# Fitting a nanobody to a helical surface

A helical surface that mixes greasy and charged side chains poses a chemical problem: a binder must shield the nonpolar ones from water without burying polar groups that have no partner. Here the target is a TcdB toxin N-terminal helical domain-containing protein from Escherichia coli, and the binder is a nanobody.

Target sequence: MSPKDKKLIKILKDEIRTYISLPEKNSRKGIESLKNQASILEKLRADVSPVVQDNISEIISSLHSEYKSLKVEIDKKFM

Starting nanobody: EVQLVESGGGLVQAGGSLRLSCVASGITLSIAFMAWYRQPPGNERDWVATIFRRSTTYADSVKGRFTVSRDNAKNTLYLQMNSLEPEDTATYYCWDLFNDIWGQGTLVTVSS

A model of the two together, with the target as the first chain:
């Protein structure tokens, strides 16, 4: 695993810890955290095996669905 | 100091069930990228399932029969295996992608 990948993994772990510690995940900070996690995973995907690439792609899709759901919840709260 | 220890393997008849455990130390499973792999006798390791955050994915050969989960309080990863077939006979390993660490494996033998 490359030094670049190790740095990306550290940033990803920190982003996940930040997300877990949020008082409300259905917030702008929650959405931004999920987007950041997906972005880091996209960078890591280039350096892993094909089977792990497929796994990462499904996880990115799940993250996109998750923050889109949170956005709908936030929009309803402010209507 | 990251360690993964698998257990729960054994001999089971076709159609039976087993639950494998992977106890982790030195990492926090709730933020880890974890997978189960298996190595049939005389073959290479094959991917079985992946879990990261709330997302799980499975190899086609085990979909609907195997479920990966974790208990964050016990820092333990599980693989529930149902409707076992002789082709599931293998040594099962848990893997931590971020640290590139493998457990030592637990043997599952499925007899017909």
């Amino acid at each position: 695993m490359s030094p670049k990948d190790k740095k990306l993994i550290k940033i990803l772990k920190d982003e996940i810890r930040t997300y877990i510690s949020l008082p409300e995940k259905n917030s702008r900070k929650g959405i931004e955290s999920l987007k950041n996690q997906a972005s880091i995973l996209e960078k890591l995907r280039a350096d892993v095996s094909p089977v792990v690439q497929d796994n990462i792609s499904e996880i990115i899709s799940s993250l996109h669905s998750e923050y889109k759901s949170l956005k709908v919840e936030i929009d309803k709260k402010f209507m | 100091e990251v360690q993964l220890v698998e257990s729960g393997g054994g001999l089971v008849q076709a159609g039976g069930s087993l639950r494998l455990s992977c106890v982790a130390s030195g990492i926090t499973l709730s933020i880890a990228f974890m997978a189960w792999y298996r190595q049939p006798p005389g073959n290479e390791r094959d991917w079985v399932a992946t879990i990261f955050r709330r997302s799980t994915t499975y190899a086609d050969s085990v979909k609907g029969r195997f479920t990966v989960s974790r208990d964050n309080a016990k820092n333990t990863l599980y693989l529930q295996m149902n409707s076992l077939e002789p082709e599931d006979t293998a040594t099962y390993y848990c893997w931590d992608l971020f640290n590139d660490i493998w457990g030592q494996g637990t043997l599952v033998t499925v007899s017909s």

All structures and binding effects here are computed, not measured. Residues are numbered sequentially along each chain, without an antibody numbering scheme. Mutations are always in the nanobody, and each step is compared with the reference, the best design so far.

At the start, the binder's CDR1 loop meets target K13, I16 and R17 through I31, and I56 and I59 through F33. CDR2 reaches target residues from I16 to E66, while CDR3 sets W95 against target V52 and F98 against I9, L12 and K13.

## 1. F33L+R53K

Is the F33L+R53K variant going to bind the target worse?

Prediction: Yes, worse. In the reference, F33 covers target I56 and I59, while R53 hydrogen-bonds to target Q37, touches L63 and forms a salt bridge with E66. Leucine is smaller than phenylalanine, and lysine offers fewer hydrogen bonds than arginine. The variant has no reliable modelled placement, so the cause stays open.

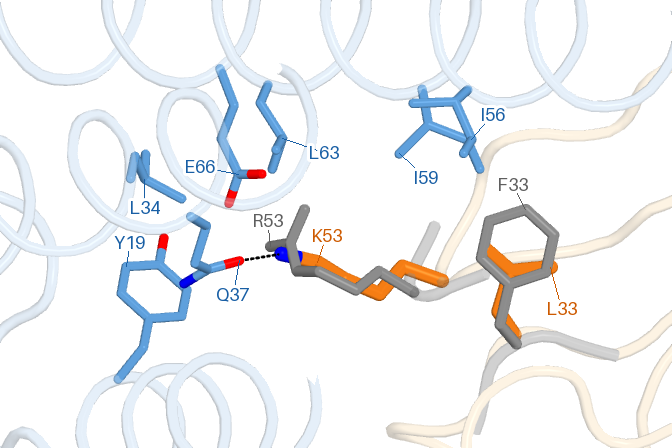
F33L and R53K near target Q37, I56, I59, L63 and E66, with old side chains gray, new ones orange and target residues blue. In every panel, a dashed line is a polar contact in that particular model; only those that persist from model to model count as bonds in the text.

## 2. T57F+L97F

By your best estimate, does T57F+L97F strengthen, weaken or preserve binding?

Prediction: Strengthens it greatly. Position 57 trades a hydrogen bond to target N55 for a ring lying across N55, E58 and I59. L97 only grazes target M1 and V52, whereas F97 settles against both and adds V48. Burying more nonpolar surface probably helps, though neither mutation can be credited alone. This variant becomes the reference.

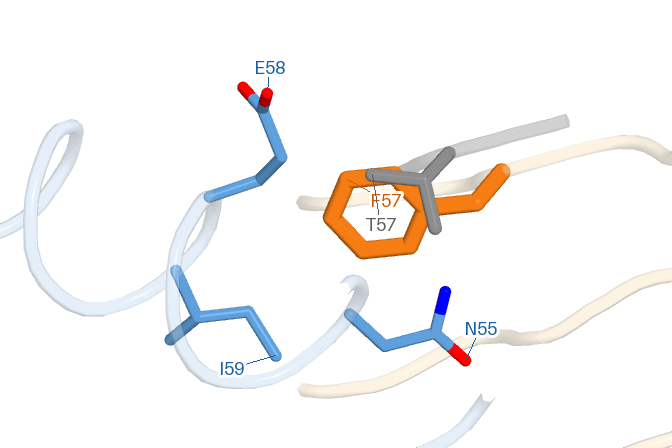
T57F beside target N55, E58 and I59.

## 3. F57H+N99Y

Is binding preserved in the F57H+N99Y variant?

Prediction: No, it is reduced. H57 hydrogen-bonds to target E58 but loses contact with N55. In CDR3, Y99 hydrogen-bonds to target K13, which N99 only brushes. The new bonds may not repay the loss of a nonpolar ring, since water competes for the same partners.

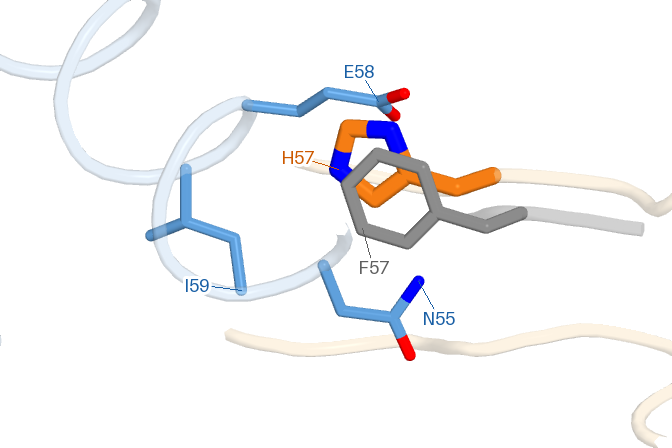
F57H beside target N55, E58 and I59.

## 4. S55F

Does S55F help or hurt?

Prediction: It helps. This CDR2 serine hardly reaches target I59 and S62, and phenylalanine rests on both. The added coverage appears to outweigh the loss of binder R53's salt bridge with target E66. S55F joins the reference.

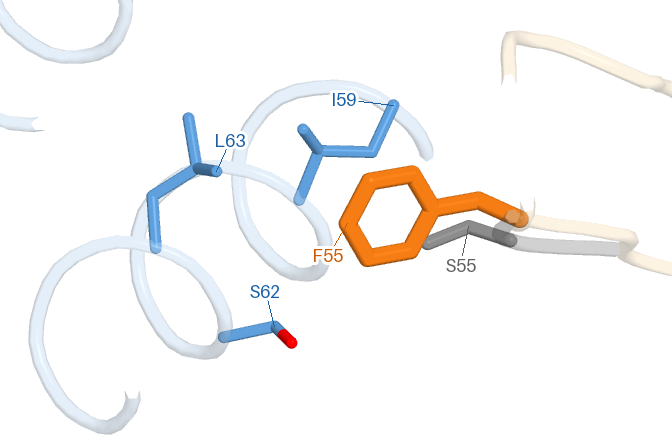
S55F near target I59, S62 and L63.

## 5. F33M+F57R

Does F33M+F57R represent an improvement in binding?

Prediction: No, a large regression. M33 touches target I59 in place of V52 and I56. R57 gains a salt bridge with target E58 and a hydrogen bond to N55, but leaves I59. Flexible chains may cover this surface less well than rings, even with a matched charge.

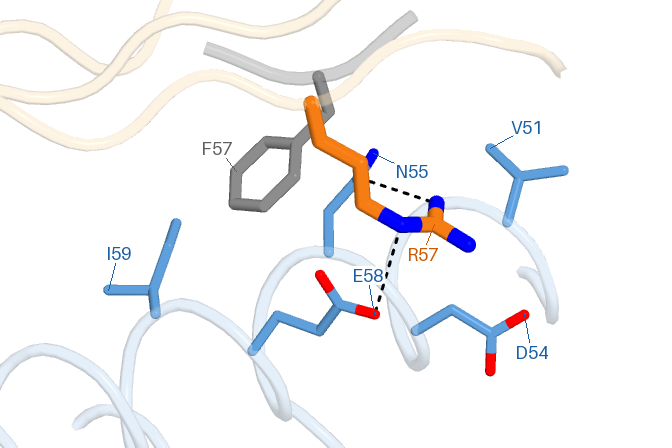
F57R near target N55, E58 and I59.

## 6. I31T+F55S

Could I31T+F55S cost the binder some of its grip?

Prediction: Yes, the grip loosens sharply. T31 keeps target I16 but loses K13 and R17, and S55 withdraws from target I59 and S62. Reversing step 4 should explain part of the drop, and the smaller, more polar threonine probably adds to it.

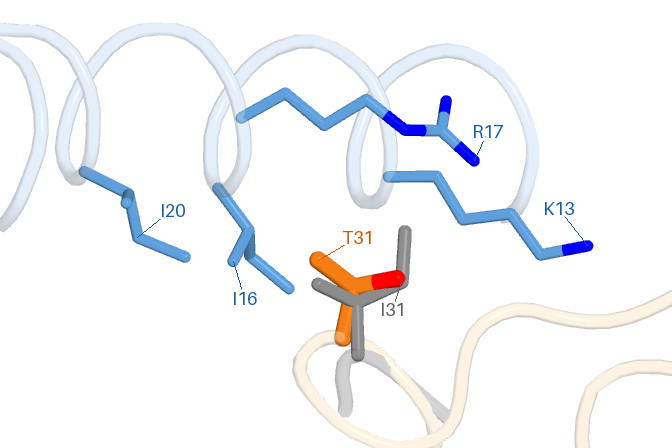
I31T near target K13, I16, R17 and I20.

## 7. I31T+F33V

Is the I31T+F33V variant going to bind worse?

Prediction: Yes, far worse. T31 again holds only target I16, while V33 exchanges target V52 and I56 for I59. Shrinking both CDR1 side chains plausibly leaves the interface underfilled.

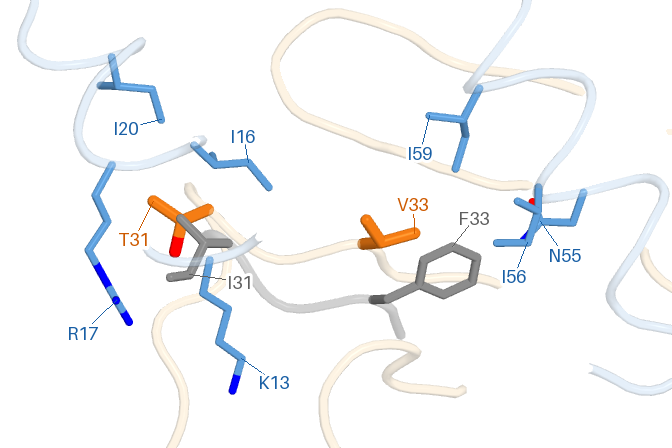
I31T and F33V near target K13, I16, R17, I56 and I59.

## 8. I31Y+W95Y

Would you expect I31Y+W95Y to strengthen, weaken or preserve binding?

Prediction: Weaken it greatly. Tyrosine is bulkier than the isoleucine beside target K13, I16 and R17, and smaller than the tryptophan on target V52. Either mismatch could matter, but the variant's position is too uncertain to tell.

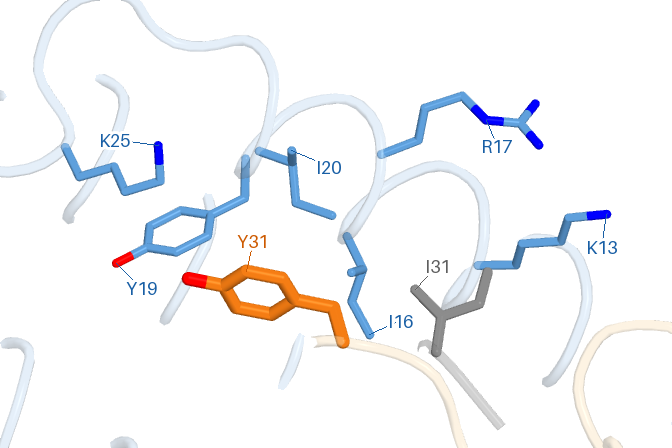
I31Y near target K13, I16, R17 and I20.

## 9. W95Y+F98N

Is binding preserved with W95Y+F98N?

Prediction: No, it is much reduced. No dependable arrangement of the complex emerges. Both CDR3 mutations remove nonpolar bulk, and asparagine seems a poor substitute for the ring against target I9, L12 and K13.

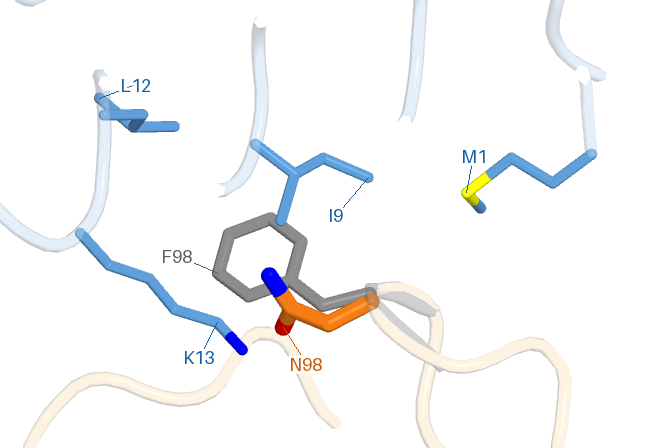
F98N near target I9, L12 and K13, with the variant laid onto the reference pose.

## 10. F55G+F98V

Does F55G+F98V help or hurt?

Prediction: It hurts badly. Glycine removes the ring covering target I59 and S62, and valine shortens the reach toward target I9 and L12. The placement is again uncertain, so lost packing is only a likely explanation.

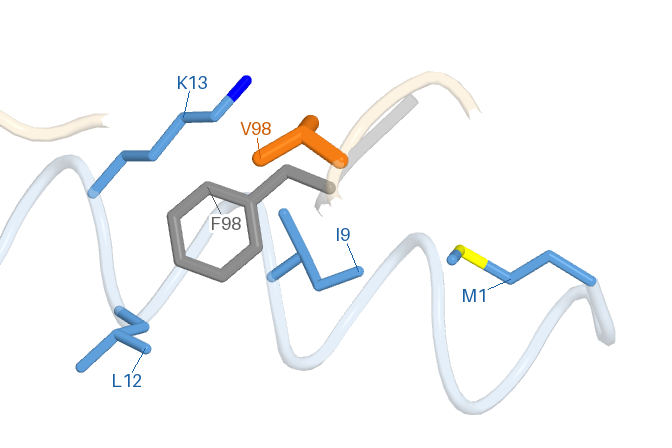
F98V near target I9, L12 and K13, with the variant overlaid on the reference pose.

## 11. R53I

Does R53I improve binding?

Prediction: No, it is neither better nor worse. In this reference, R53 leans on target I16 without a salt bridge. Isoleucine only skims target I16 and Q37, while binder F55 picks up target L63. The charge seems dispensable in this setting.

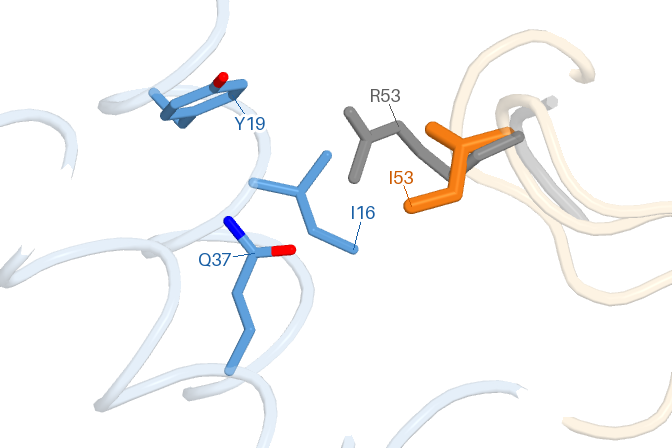
R53I near target I16, Y19 and Q37.

## 12. N99E

Could N99E cost the binder some grip?

Prediction: No, the grip stays about as before. Glutamate turns a glancing contact with target K13 into a salt bridge. Pulling water away from both charges may cancel the benefit of pairing them. The reference keeps N99.

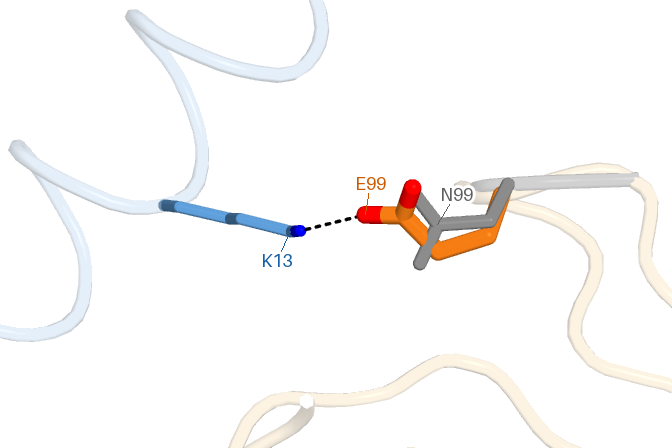
N99E beside target K13.

## 13. R54H+F55S

Is the R54H+F55S variant going to bind worse?

Prediction: Yes, worse. H54 gives up the salt bridge with target E66, and S55 uncovers target I59 and S62. Undoing step 4 could account for the decline, so the value of R54 remains unclear.

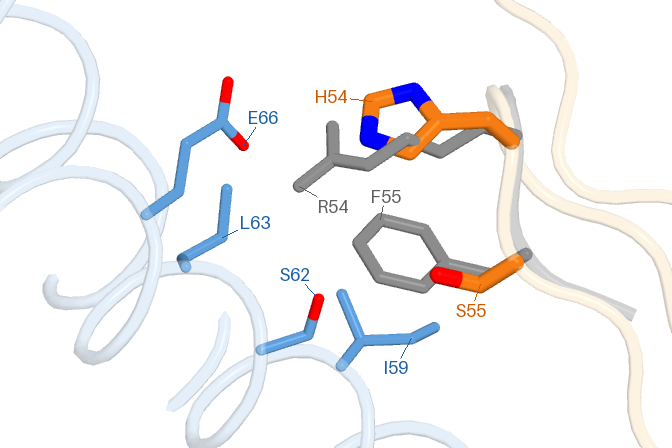
R54H and F55S near target I59, S62, L63 and E66.

## 14. R53I+F57L

By your best estimate, does R53I+F57L strengthen, weaken or preserve binding?

Prediction: Preserves it. I53 touches target I16, and L57 keeps the ring's contacts with target N55, E58 and I59. Since R53I alone is about neutral, position 57 appears to need nonpolar bulk more than aromaticity. Neither mutation is kept.

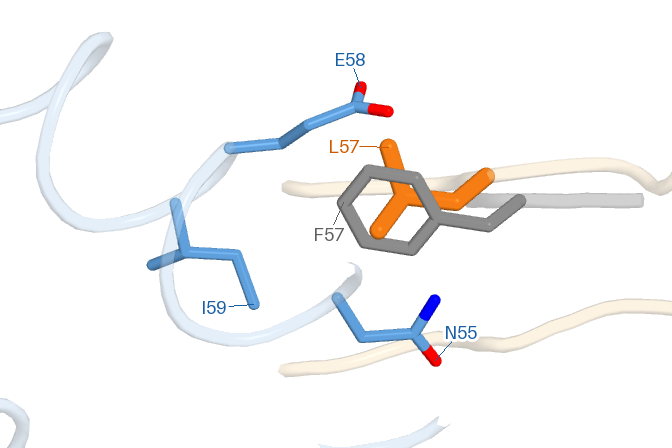
F57L beside target N55, E58 and I59.

## 15. S30E+F52Y

Is binding preserved with S30E+F52Y?

Prediction: Preserved and improved. S30 has no lasting target contact, but the longer glutamate reaches target I20. Y52 retains target I16 and I59, adds L41 and hydrogen-bonds to Q37. A hydroxyl that finds a partner without sacrificing packing is an attractive explanation, though either mutation may contribute. Both enter the reference.

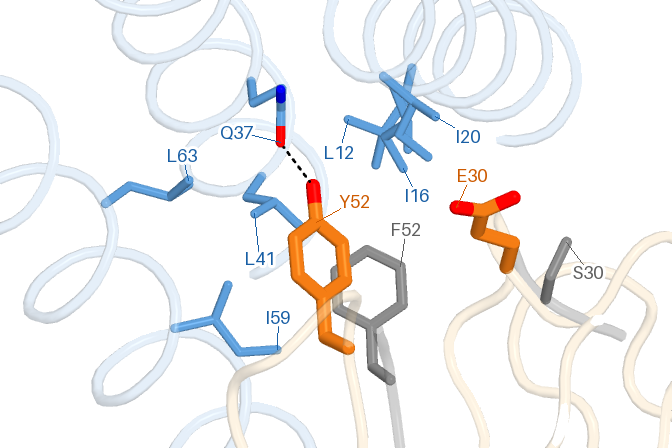
S30E and F52Y near target I16, I20, Q37, L41 and I59.

## 16. F57V+F98D

Does F57V+F98D help or hurt?

Prediction: It hurts badly. V57 keeps target I59 but loses E58. D98 forms a salt bridge with target K13 and abandons I9, L12 and I16. The binder shifts, and its E30 and I31 lose contacts too. The charge pair seems a poor exchange for so much nonpolar coverage.

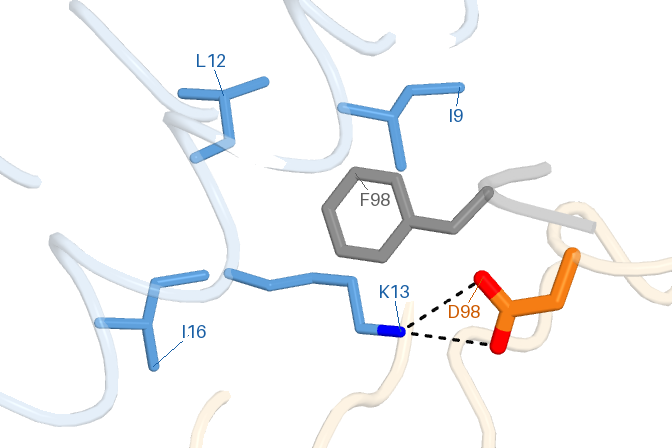
F98D near target I9, L12, K13 and I16.

## 17. R53T+N99H

Does R53T+N99H represent an improvement?

Prediction: No, a large regression. In this reference, R53 touches target I16 and Y19 and again pairs with E66, whereas threonine keeps only I16. H99, like asparagine, scarcely meets target K13. R53 may matter more here than in step 11, but histidine's share is unknown.

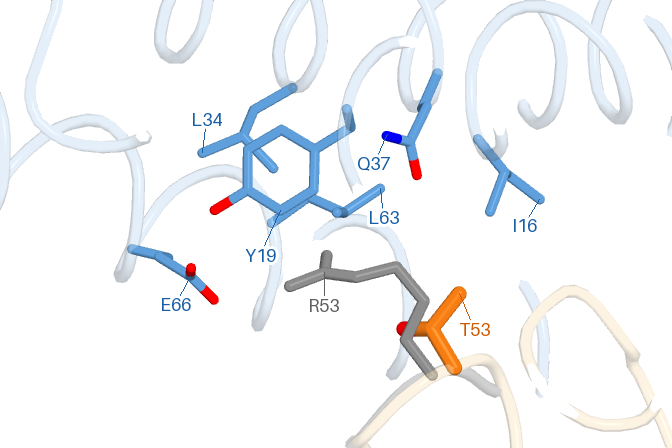
R53T near target I16, Y19 and E66.

## 18. T50N

Could T50N cost the binder some grip?

Prediction: Yes, the grip loosens sharply. Both CDR2 side chains hydrogen-bond to target N55, but only threonine also nestles against it. Binder W47 loses target N55 as well, and binder F33 loses target I56 and I59. Threonine's branched shape probably supports the packing around it.

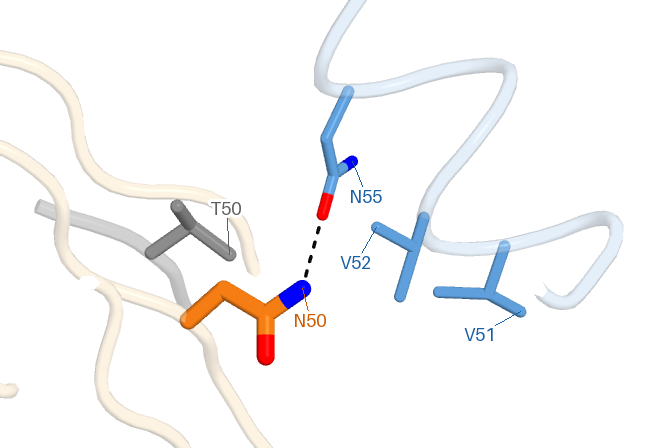
T50N near target V51, V52 and N55.

## 19. F55Y

Is the F55Y variant going to bind worse?

Prediction: No, about equally. F55 lies against target S62, L63 and E66. Tyrosine touches I59, S62 and L63, and hydrogen-bonds to E66 and the S62 backbone. These bonds may simply replace bonds to water. The reference keeps F55.

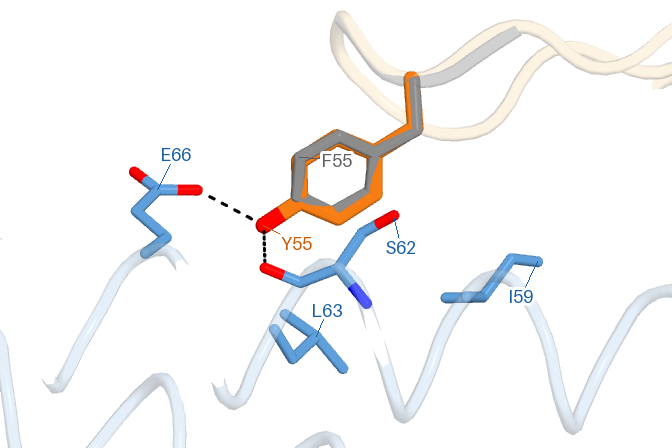
F55Y near target I59, S62, L63 and E66.

## What this target wants

The best design comes from step 15 and carries S30E, F52Y, S55F, T57F and L97F. Its modelled interface is confident, and it is predicted to bind far better than the starting nanobody.

Final sequence: EVQLVESGGGLVQAGGSLRLSCVASGITLEIAFMAWYRQPPGNERDWVATIYRRFTFYADSVKGRFTVSRDNAKNTLYLQMNSLEPEDTATYYCWDFFNDIWGQGTLVTVSS

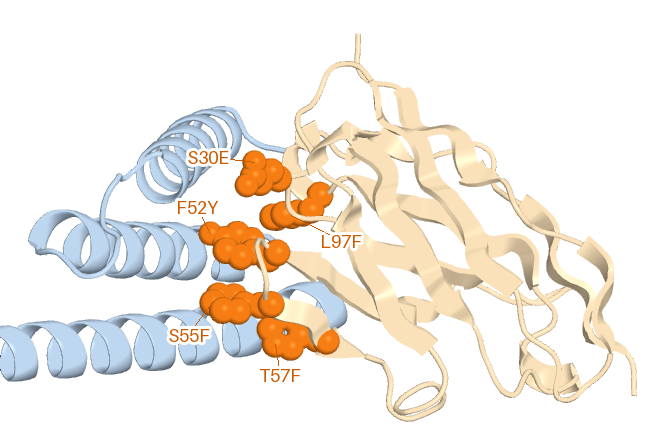
The final complex, with the target pale blue, the binder pale orange and side chains that differ from the start as orange spheres.

The predictions favor broad nonpolar coverage. In CDR2, they favor an aromatic ring at 55 over target S62 and L63, and phenylalanine or leucine at 57 over target I59. In CDR3, they favor W95 and F97 around target V52, and F98 against target I9, L12 and I16. In CDR1, they favor I31 beside target I16 and F33 beside target I56 and I59. Most of these preferences rest on paired mutations.

Polar groups fare best where they also fit snugly: T50 against target N55 and, as a pair, Y52 near target Q37 and E30 against target I20. R53 and R54 both pair with target E66 and are reasonable to keep, though their individual worth is unsettled.

The predictions argue against shrinking the nonpolar side chains, replacing T50 with asparagine, or trading packing for a salt bridge. Extra polar bonds from positions 55 and 99 bring no predicted gain on their own.